The target was the archaeal UPF0248 protein AKJ48_03970: MGPRDILNKLKWHPDFSLKGAKITIIHRGAPDDKRVIKGEDITEIGSGFMHVGTGLEKVEIPYHRVLKVETPEKVIWERR

The starting binder was an antibody Fv: VH: QITLKESGPTLVKPTQTLTLTCTFSRFSLNNSLVFVSWIRQPPGKALEWLASIFYEDYKNYNPSLKSRLTVTKDTSKNQVVLTMTNMDPVDTATYYCARITVNGADYWGQGTLVTVSS VL: DIQMTQSPSSLSTSVGDRVTITCRASQDIDDFLAWYQQKPGKAPKLLIYDADLLQSGVASRFSGSGSGTDFTFTISSLQPEDVATYFCQQEDISPYTFGQGTKLEIK

Folding the sequences together gives this model.
Amino acid sequence: MGPRDILNKLKWHPDFSLKGAKITIIHRGAPDDKRVIKGEDITEIGSGFMHVGTGLEKVEIPYHRVLKVETPEKVIWERR
Amino acid sequence: QITLKESGPTLVKPTQTLTLTCTFSRFSLNNSLVFVSWIRQPPGKALEWLASIFYEDYKNYNPSLKSRLTVTKDTSKNQVVLTMTNMDPVDTATYYCARITVNGADYWGQGTLVTVSS
Amino acid sequence: DIQMTQSPSSLSTSVGDRVTITCRASQDIDDFLAWYQQKPGKAPKLLIYDADLLQSGVASRFSGSGSGTDFTFTISSLQPEDVATYFCQQEDISPYTFGQGTKLEIK
């Protein structure tokens, strides 16, 4: 199960939510080369990219950059 | 559309300090997924990354130039400022500011040519 | 610092031809490589990021491939507006170094 499948589970499964979720991505040049995206900021889970934000500030992030997905309770996916 | 513009002096004498301002519009450094970088290109030569600044005021500098560089921001004015001390003729270049996302440098300013000569 | 070596340094070919430019990193940079186009007197334009992902709004005749140390940039069918200098940049390890560029001309 890859990052896209986990994100879709958080969005659509009745026992889960994107709200409160944290998605850690590779972000070259950022502190520790990582950034945390809030699940509620994800606006679309596409076939090759997740979309964060809207309009001119929208950023398309390829799934291979995803390192970790967690809920407030636990880590639910992590790249090995 | 997103724009960035570099402003500052175009002629500097050796040993002087260069101060350049990047003014940008239609995006903000309050977005943790974007940052601004300074990149220069000597005439006819390769681009050289200088520095980056993020919304949390985190800064990253080219190690070979770190002692000469300072980058700061004024988020309320949508500005980033580069300061480079002890300028030398070898620092003659076109200086660019660019918006960086996880997808690379997607918007660049026009660049400003800075000539360092005695 | 990671050295980025491009080849060829210049290339002259005909409209409609397939163009291939290579970039070699002095150490493994995974897929953290971008390709830029720069026309005279202009700022660079991002074409490809993460080695093989096409930037939004960029023509599909441009593509990239590779990982580790060896990377390839391809124009499938050269157009007159593609006359420019092309260069790679590694974005894995600071300082984020650029290749010296490949000047592309039409015969």

The site spanned strands, loops and a little helix. Heavy Leu33 lay on a hydrophobic patch formed by target Ile37, Val52, Val59 and Ile61, while the aromatic residues of CDR-H2 covered the target's Gly29–Pro31 loop. Heavy Glu56, light Asp50 and light Glu91 formed salt bridges with target Arg35, Arg65 and Arg28, respectively.

Every structure and binding effect here was computed, not measured. Numbering runs sequentially along each chain, and each mutant was compared with the baseline, the best design up to that point.

## Light L53Y

Relative to the baseline, light L53Y seemed to leave predicted complex formation unaffected. Leucine at this CDR-L2 position rested against target Phe49 and Pro62. Tyrosine kept both and reached target His64, while light Tyr49 settled against target Pro62. The added contact brought no clear benefit, so leucine stayed.

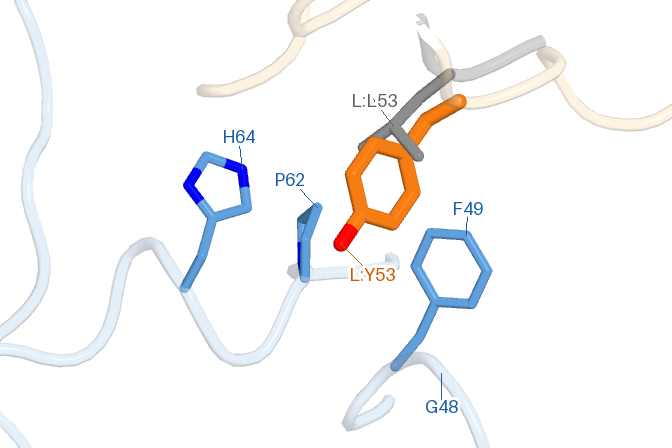
Light L53Y near target Phe49, Pro62 and His64, with the old side chain gray, the new one orange and target residues blue. Dashes in these pictures mark polar contacts in a single prediction; a bond that most other predictions lack is treated as absent in the text.

## Heavy R99Y + heavy T101D + light E91R

Consider heavy R99Y + heavy T101D + light E91R, which greatly worsened predicted binding. In CDR-H3, heavy Arg99 and Thr101 had only grazed target Leu56 and His27, respectively, whereas light Glu91 in CDR-L3 had paired with target Arg28. Reversing that charge could cause repulsion, but the mutant could not be placed reliably, and no swap could be singled out.

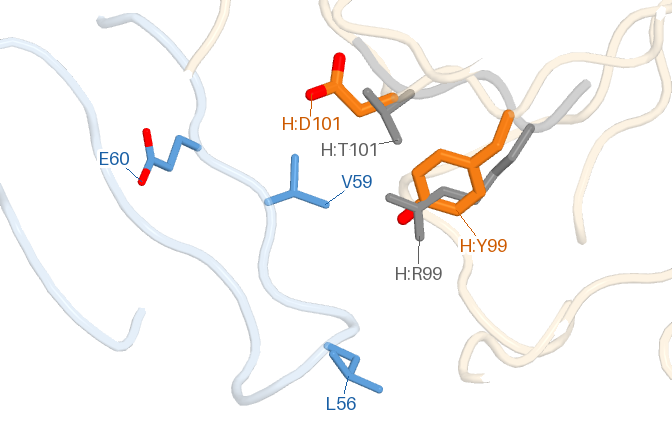
Heavy T101D + heavy R99Y near target Leu56, Val59 and Glu60.

## Heavy R26E + N60L + G104E

With heavy R26E + N60L + G104E on the binder, predicted affinity fell far below the baseline. Heavy Arg26 in CDR-H1 had leaned on target Leu56. Heavy Asn60 in CDR-H2 and Gly104 in CDR-H3 had brushed target Gly29 and Arg28, respectively. Added negative charge or crowding at the glycine might have hurt, but no dependable structure emerged to check either idea.

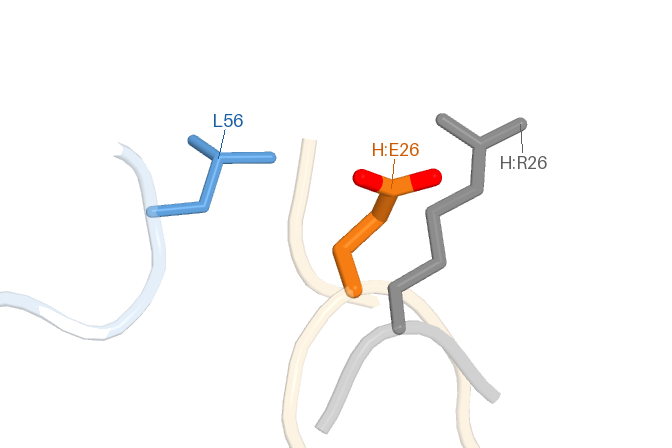
Heavy R26E beside target Leu56.

## Heavy Y58K

Heavy Y58K, when placed in the baseline, shifted predicted binding sharply for the worse. This CDR-H2 tyrosine had lain against target Pro31, a common pairing of aromatic and proline rings. Losing it may have mattered in this background, although the lysine's position was uncertain.

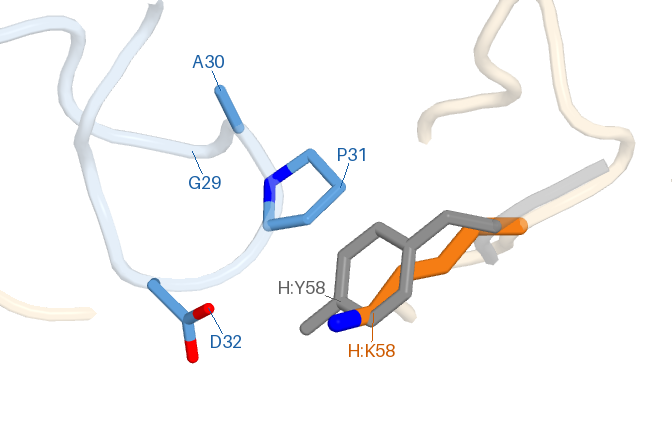
Heavy Y58K beside the target's Gly29–Asp32 stretch.

## Heavy Y58M + light D31H + light Y49F

Following heavy Y58M + light D31H + light Y49F, the modelled complex showed impaired binding. Heavy Tyr58 had covered target Pro31, light Asp31 in CDR-L1 had skimmed target His64, and light Tyr49 in the framework had grazed target Phe49 and Pro62. With the swaps combined and the new arrangement uncertain, the cause remained open.

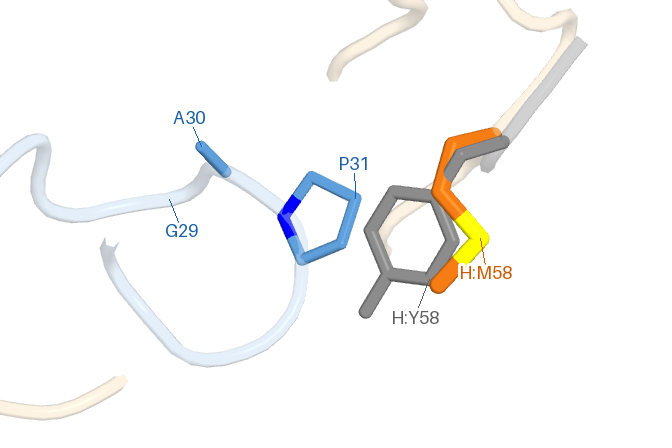
Heavy Y58M near target Gly29, Ala30 and Pro31.

## Heavy L33W

Against the baseline, heavy L33W appeared to make little difference to predicted complex formation. In CDR-H1, tryptophan kept leucine's contacts with target Ile37, Val52 and Val59 but traded Ile61 for Asp41 and Gly53. It also hydrogen-bonded to the backbone of target Glu57, a residue that heavy Phe27 and Asn31 now engaged. The patch apparently accepted extra bulk without rewarding it, and leucine stayed.

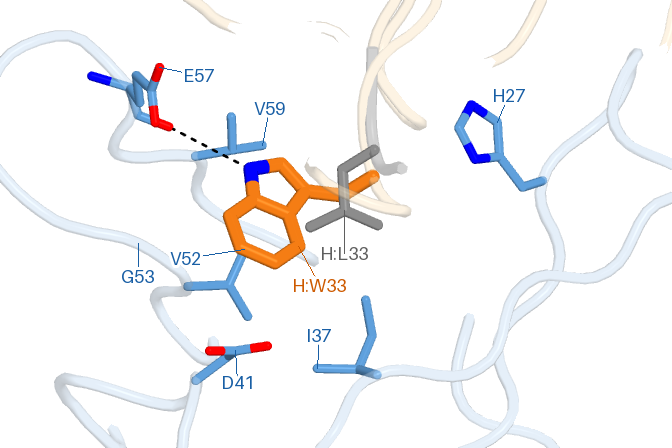
Heavy L33W among target Ile37, Asp41, Val52, Glu57 and Val59.

## Light F32E

Take light F32E, which tended to leave predicted binding alone. This CDR-L1 swap exchanged packing against target Ile26 for salt bridges with target Arg28 and Arg65, while heavy Phe27 gained contact with target Glu57. Charge pairing may have offset the lost hydrophobic contact. The swap was not kept.

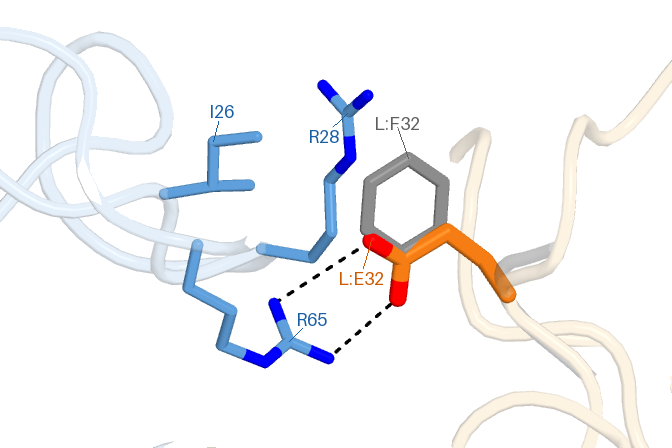
Light F32E near target Ile26, Arg28 and Arg65.

## Heavy S32P

With heavy S32P, predicted affinity roughly matched the baseline. Like serine, proline at this CDR-H1 position hydrogen-bonded through its backbone to target Arg35, and its ring added packing against that residue. This was not enough to change the baseline.

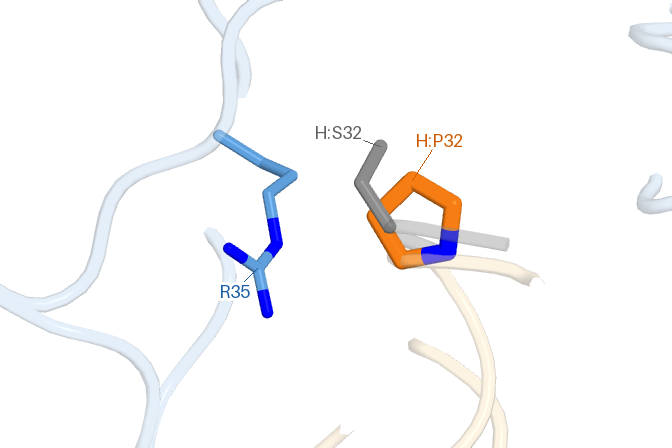
Heavy S32P beside target Arg35.

## Heavy R99Q

Placed in the baseline, heavy R99Q caused a large unfavorable shift in predicted binding. The arginine had scarcely reached target Leu56, and the mutant had no reliable bound arrangement. So faint a contact did not explain the loss, though the arginine may have helped shape CDR-H3.

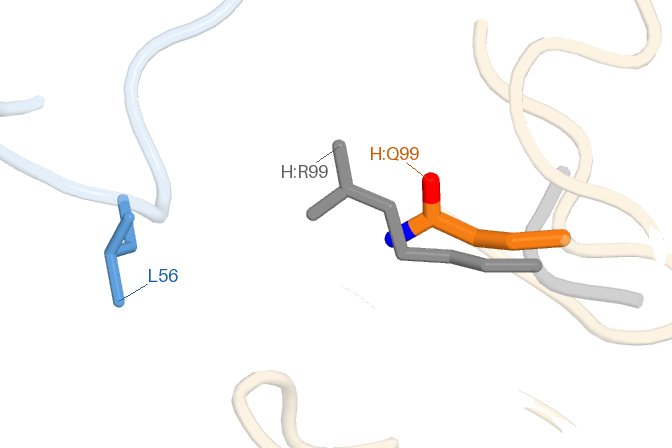
Heavy R99Q near target Leu56.

## Heavy S32I

After heavy S32I, the complex showed improved predicted binding, and this mutant became the baseline. Isoleucine preserved serine's backbone hydrogen bond to target Arg35 and added packing against it. Proline had done both without a gain, so isoleucine's branched shape or freer backbone may have made the difference.

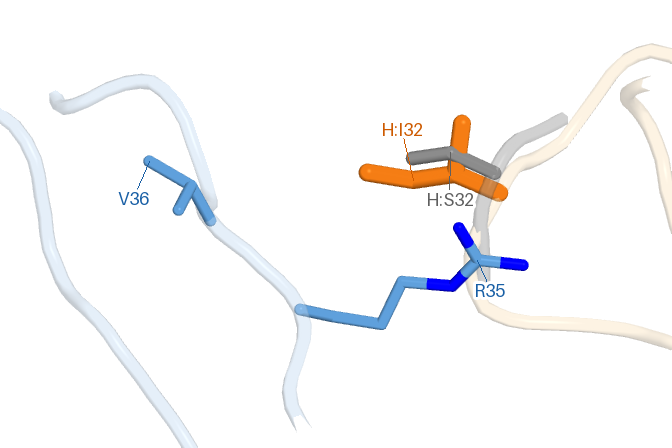
Heavy S32I beside target Arg35 and Val36.

## Heavy S28N

Relative to the new baseline, heavy S28N seemed to leave predicted complex formation unaffected. This CDR-H1 serine had made a backbone hydrogen bond to target Glu57, which asparagine only brushed. The bond apparently contributed little, and serine stayed.

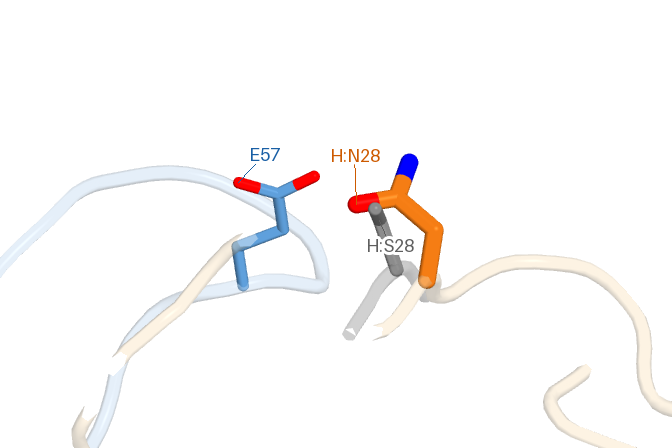
Heavy S28N beside target Glu57.

## Heavy E56Y

Consider heavy E56Y, which worsened predicted binding. The CDR-H2 glutamate had formed a salt bridge with target Arg35, whereas tyrosine found no consistent partner. Losing the complementary charge was the likely cost, and the swap was dropped.

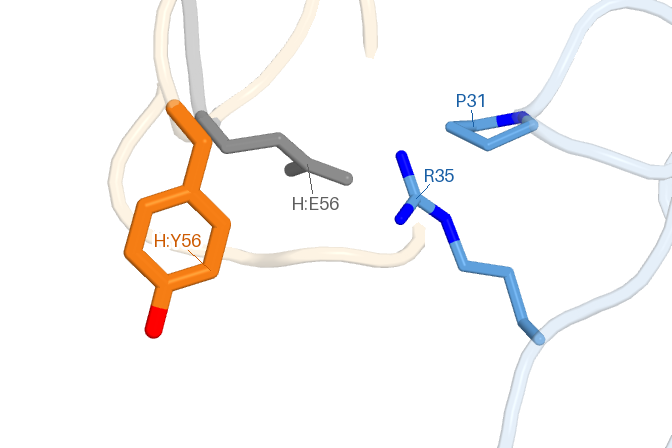
Heavy E56Y near target Pro31 and Arg35.

## Heavy R26K + heavy Y58K + light L53Y

With heavy R26K + heavy Y58K + light L53Y, predicted affinity increased, and all three swaps joined the baseline. Heavy Lys26 kept the contact with target Leu56, and light Tyr53 again reached target His64. Heavy Lys58 lay along target Ala30 and Pro31, as tyrosine had, and added a hydrogen bond to the backbone of target Gly29. Light Tyr96 lost its bond to that backbone, while heavy Glu56 gained contact with target Pro31.

Heavy Y58K alone had fared far worse, so its effect apparently depended on its companions or on heavy Ile32. No single swap could claim the gain.

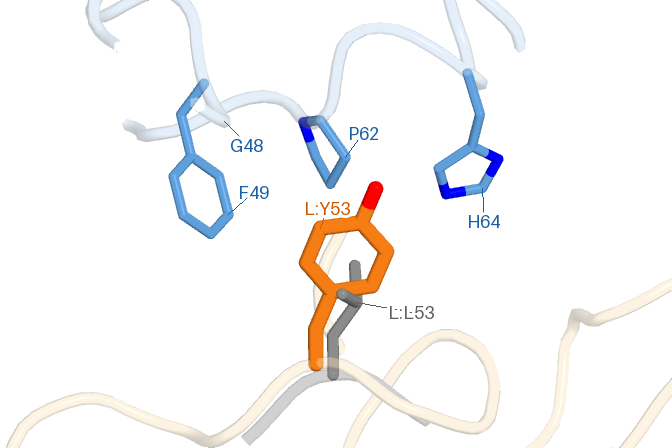
Light L53Y near target Gly48, Phe49, Pro62 and His64.

## Heavy F27M + heavy N31D + light Y96F

Heavy F27M + heavy N31D + light Y96F, added to the baseline, shifted predicted binding steeply downward. In CDR-H1, heavy Phe27 had grazed target Glu57, and heavy Asn31 had hydrogen-bonded to its backbone. Light Tyr96 in CDR-L3 had skimmed target Arg28 and Gly29. An aspartate near target Glu57 could be repelled, but the mutant's placement was uncertain and any of the swaps might have contributed.

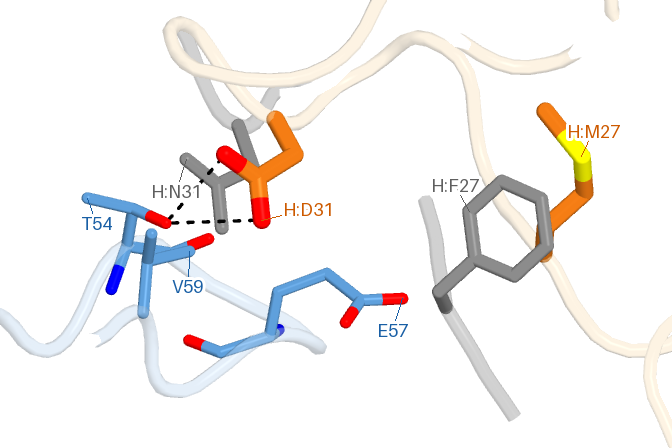
Heavy N31D + heavy F27M near target Thr54, Glu57 and Val59.

## Heavy I100E

Following heavy I100E, the modelled complex showed improved binding, and the swap was kept. Neither residue at this CDR-H3 position held a steady contact with the target, suggesting an indirect effect. Elsewhere, heavy Ile2 met target Leu56, heavy Phe27 settled against target Glu57, and light Tyr49 hydrogen-bonded to target Glu60. Heavy Asn31 lost its bond to the backbone of target Glu57.

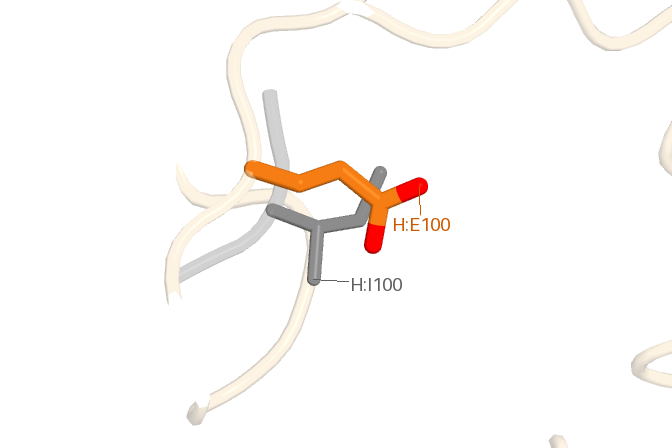
Heavy I100E, with no target residue close enough to be drawn.

## What the predictions favored

The best design carried heavy R26K + S32I + Y58K + I100E with light L53Y, and was predicted to bind far better than the start: VH: QITLKESGPTLVKPTQTLTLTCTFSKFSLNNILVFVSWIRQPPGKALEWLASIFYEDKKNYNPSLKSRLTVTKDTSKNQVVLTMTNMDPVDTATYYCARETVNGADYWGQGTLVTVSS VL: DIQMTQSPSSLSTSVGDRVTITCRASQDIDDFLAWYQQKPGKAPKLLIYDADYLQSGVASRFSGSGSGTDFTFTISSLQPEDVATYFCQQEDISPYTFGQGTKLEIK

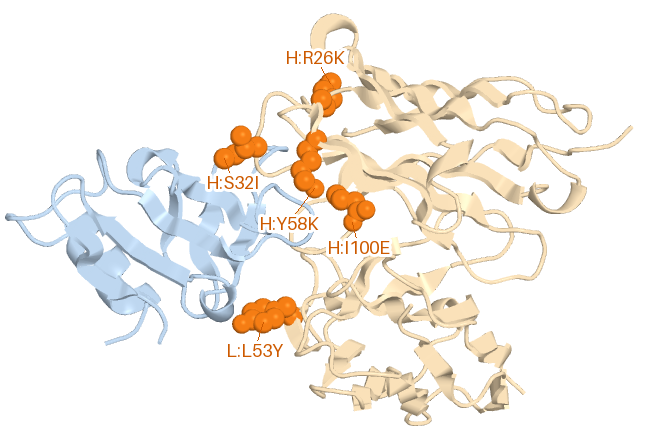
The final complex, with the target pale blue, the binder pale orange and side chains that differ from the start as orange spheres.

The predictions favored acidic side chains facing the target's arginines. In the confidently modelled final interface, heavy Glu56, light Asp50 and light Asp92 paired with target Arg35, Arg65 and Arg28, respectively, though only heavy Glu56 was swapped on its own.

Hydrophobic packing came from isoleucine at heavy 32, leucine at heavy 33 (where tryptophan also served), and heavy Phe35, Phe54 and Val102 around target His27. Heavy Asn60 and Asn103 supplied hydrogen bonds to the target's backbone. Light 53 accepted leucine or tyrosine, and light 32 phenylalanine or glutamate. Lysine at heavy 58 suited the target only in combination with other swaps.

Residues with little direct contact mattered too, with arginine favored at heavy 99 and glutamate at heavy 100. The predictions argued against replacing heavy Arg99, removing the charge of heavy Glu56, or putting lysine at heavy 58 in isolation. More tentatively, since these swaps came only in groups, they disfavored a positive charge at light 91 and acids at heavy 26 or 31.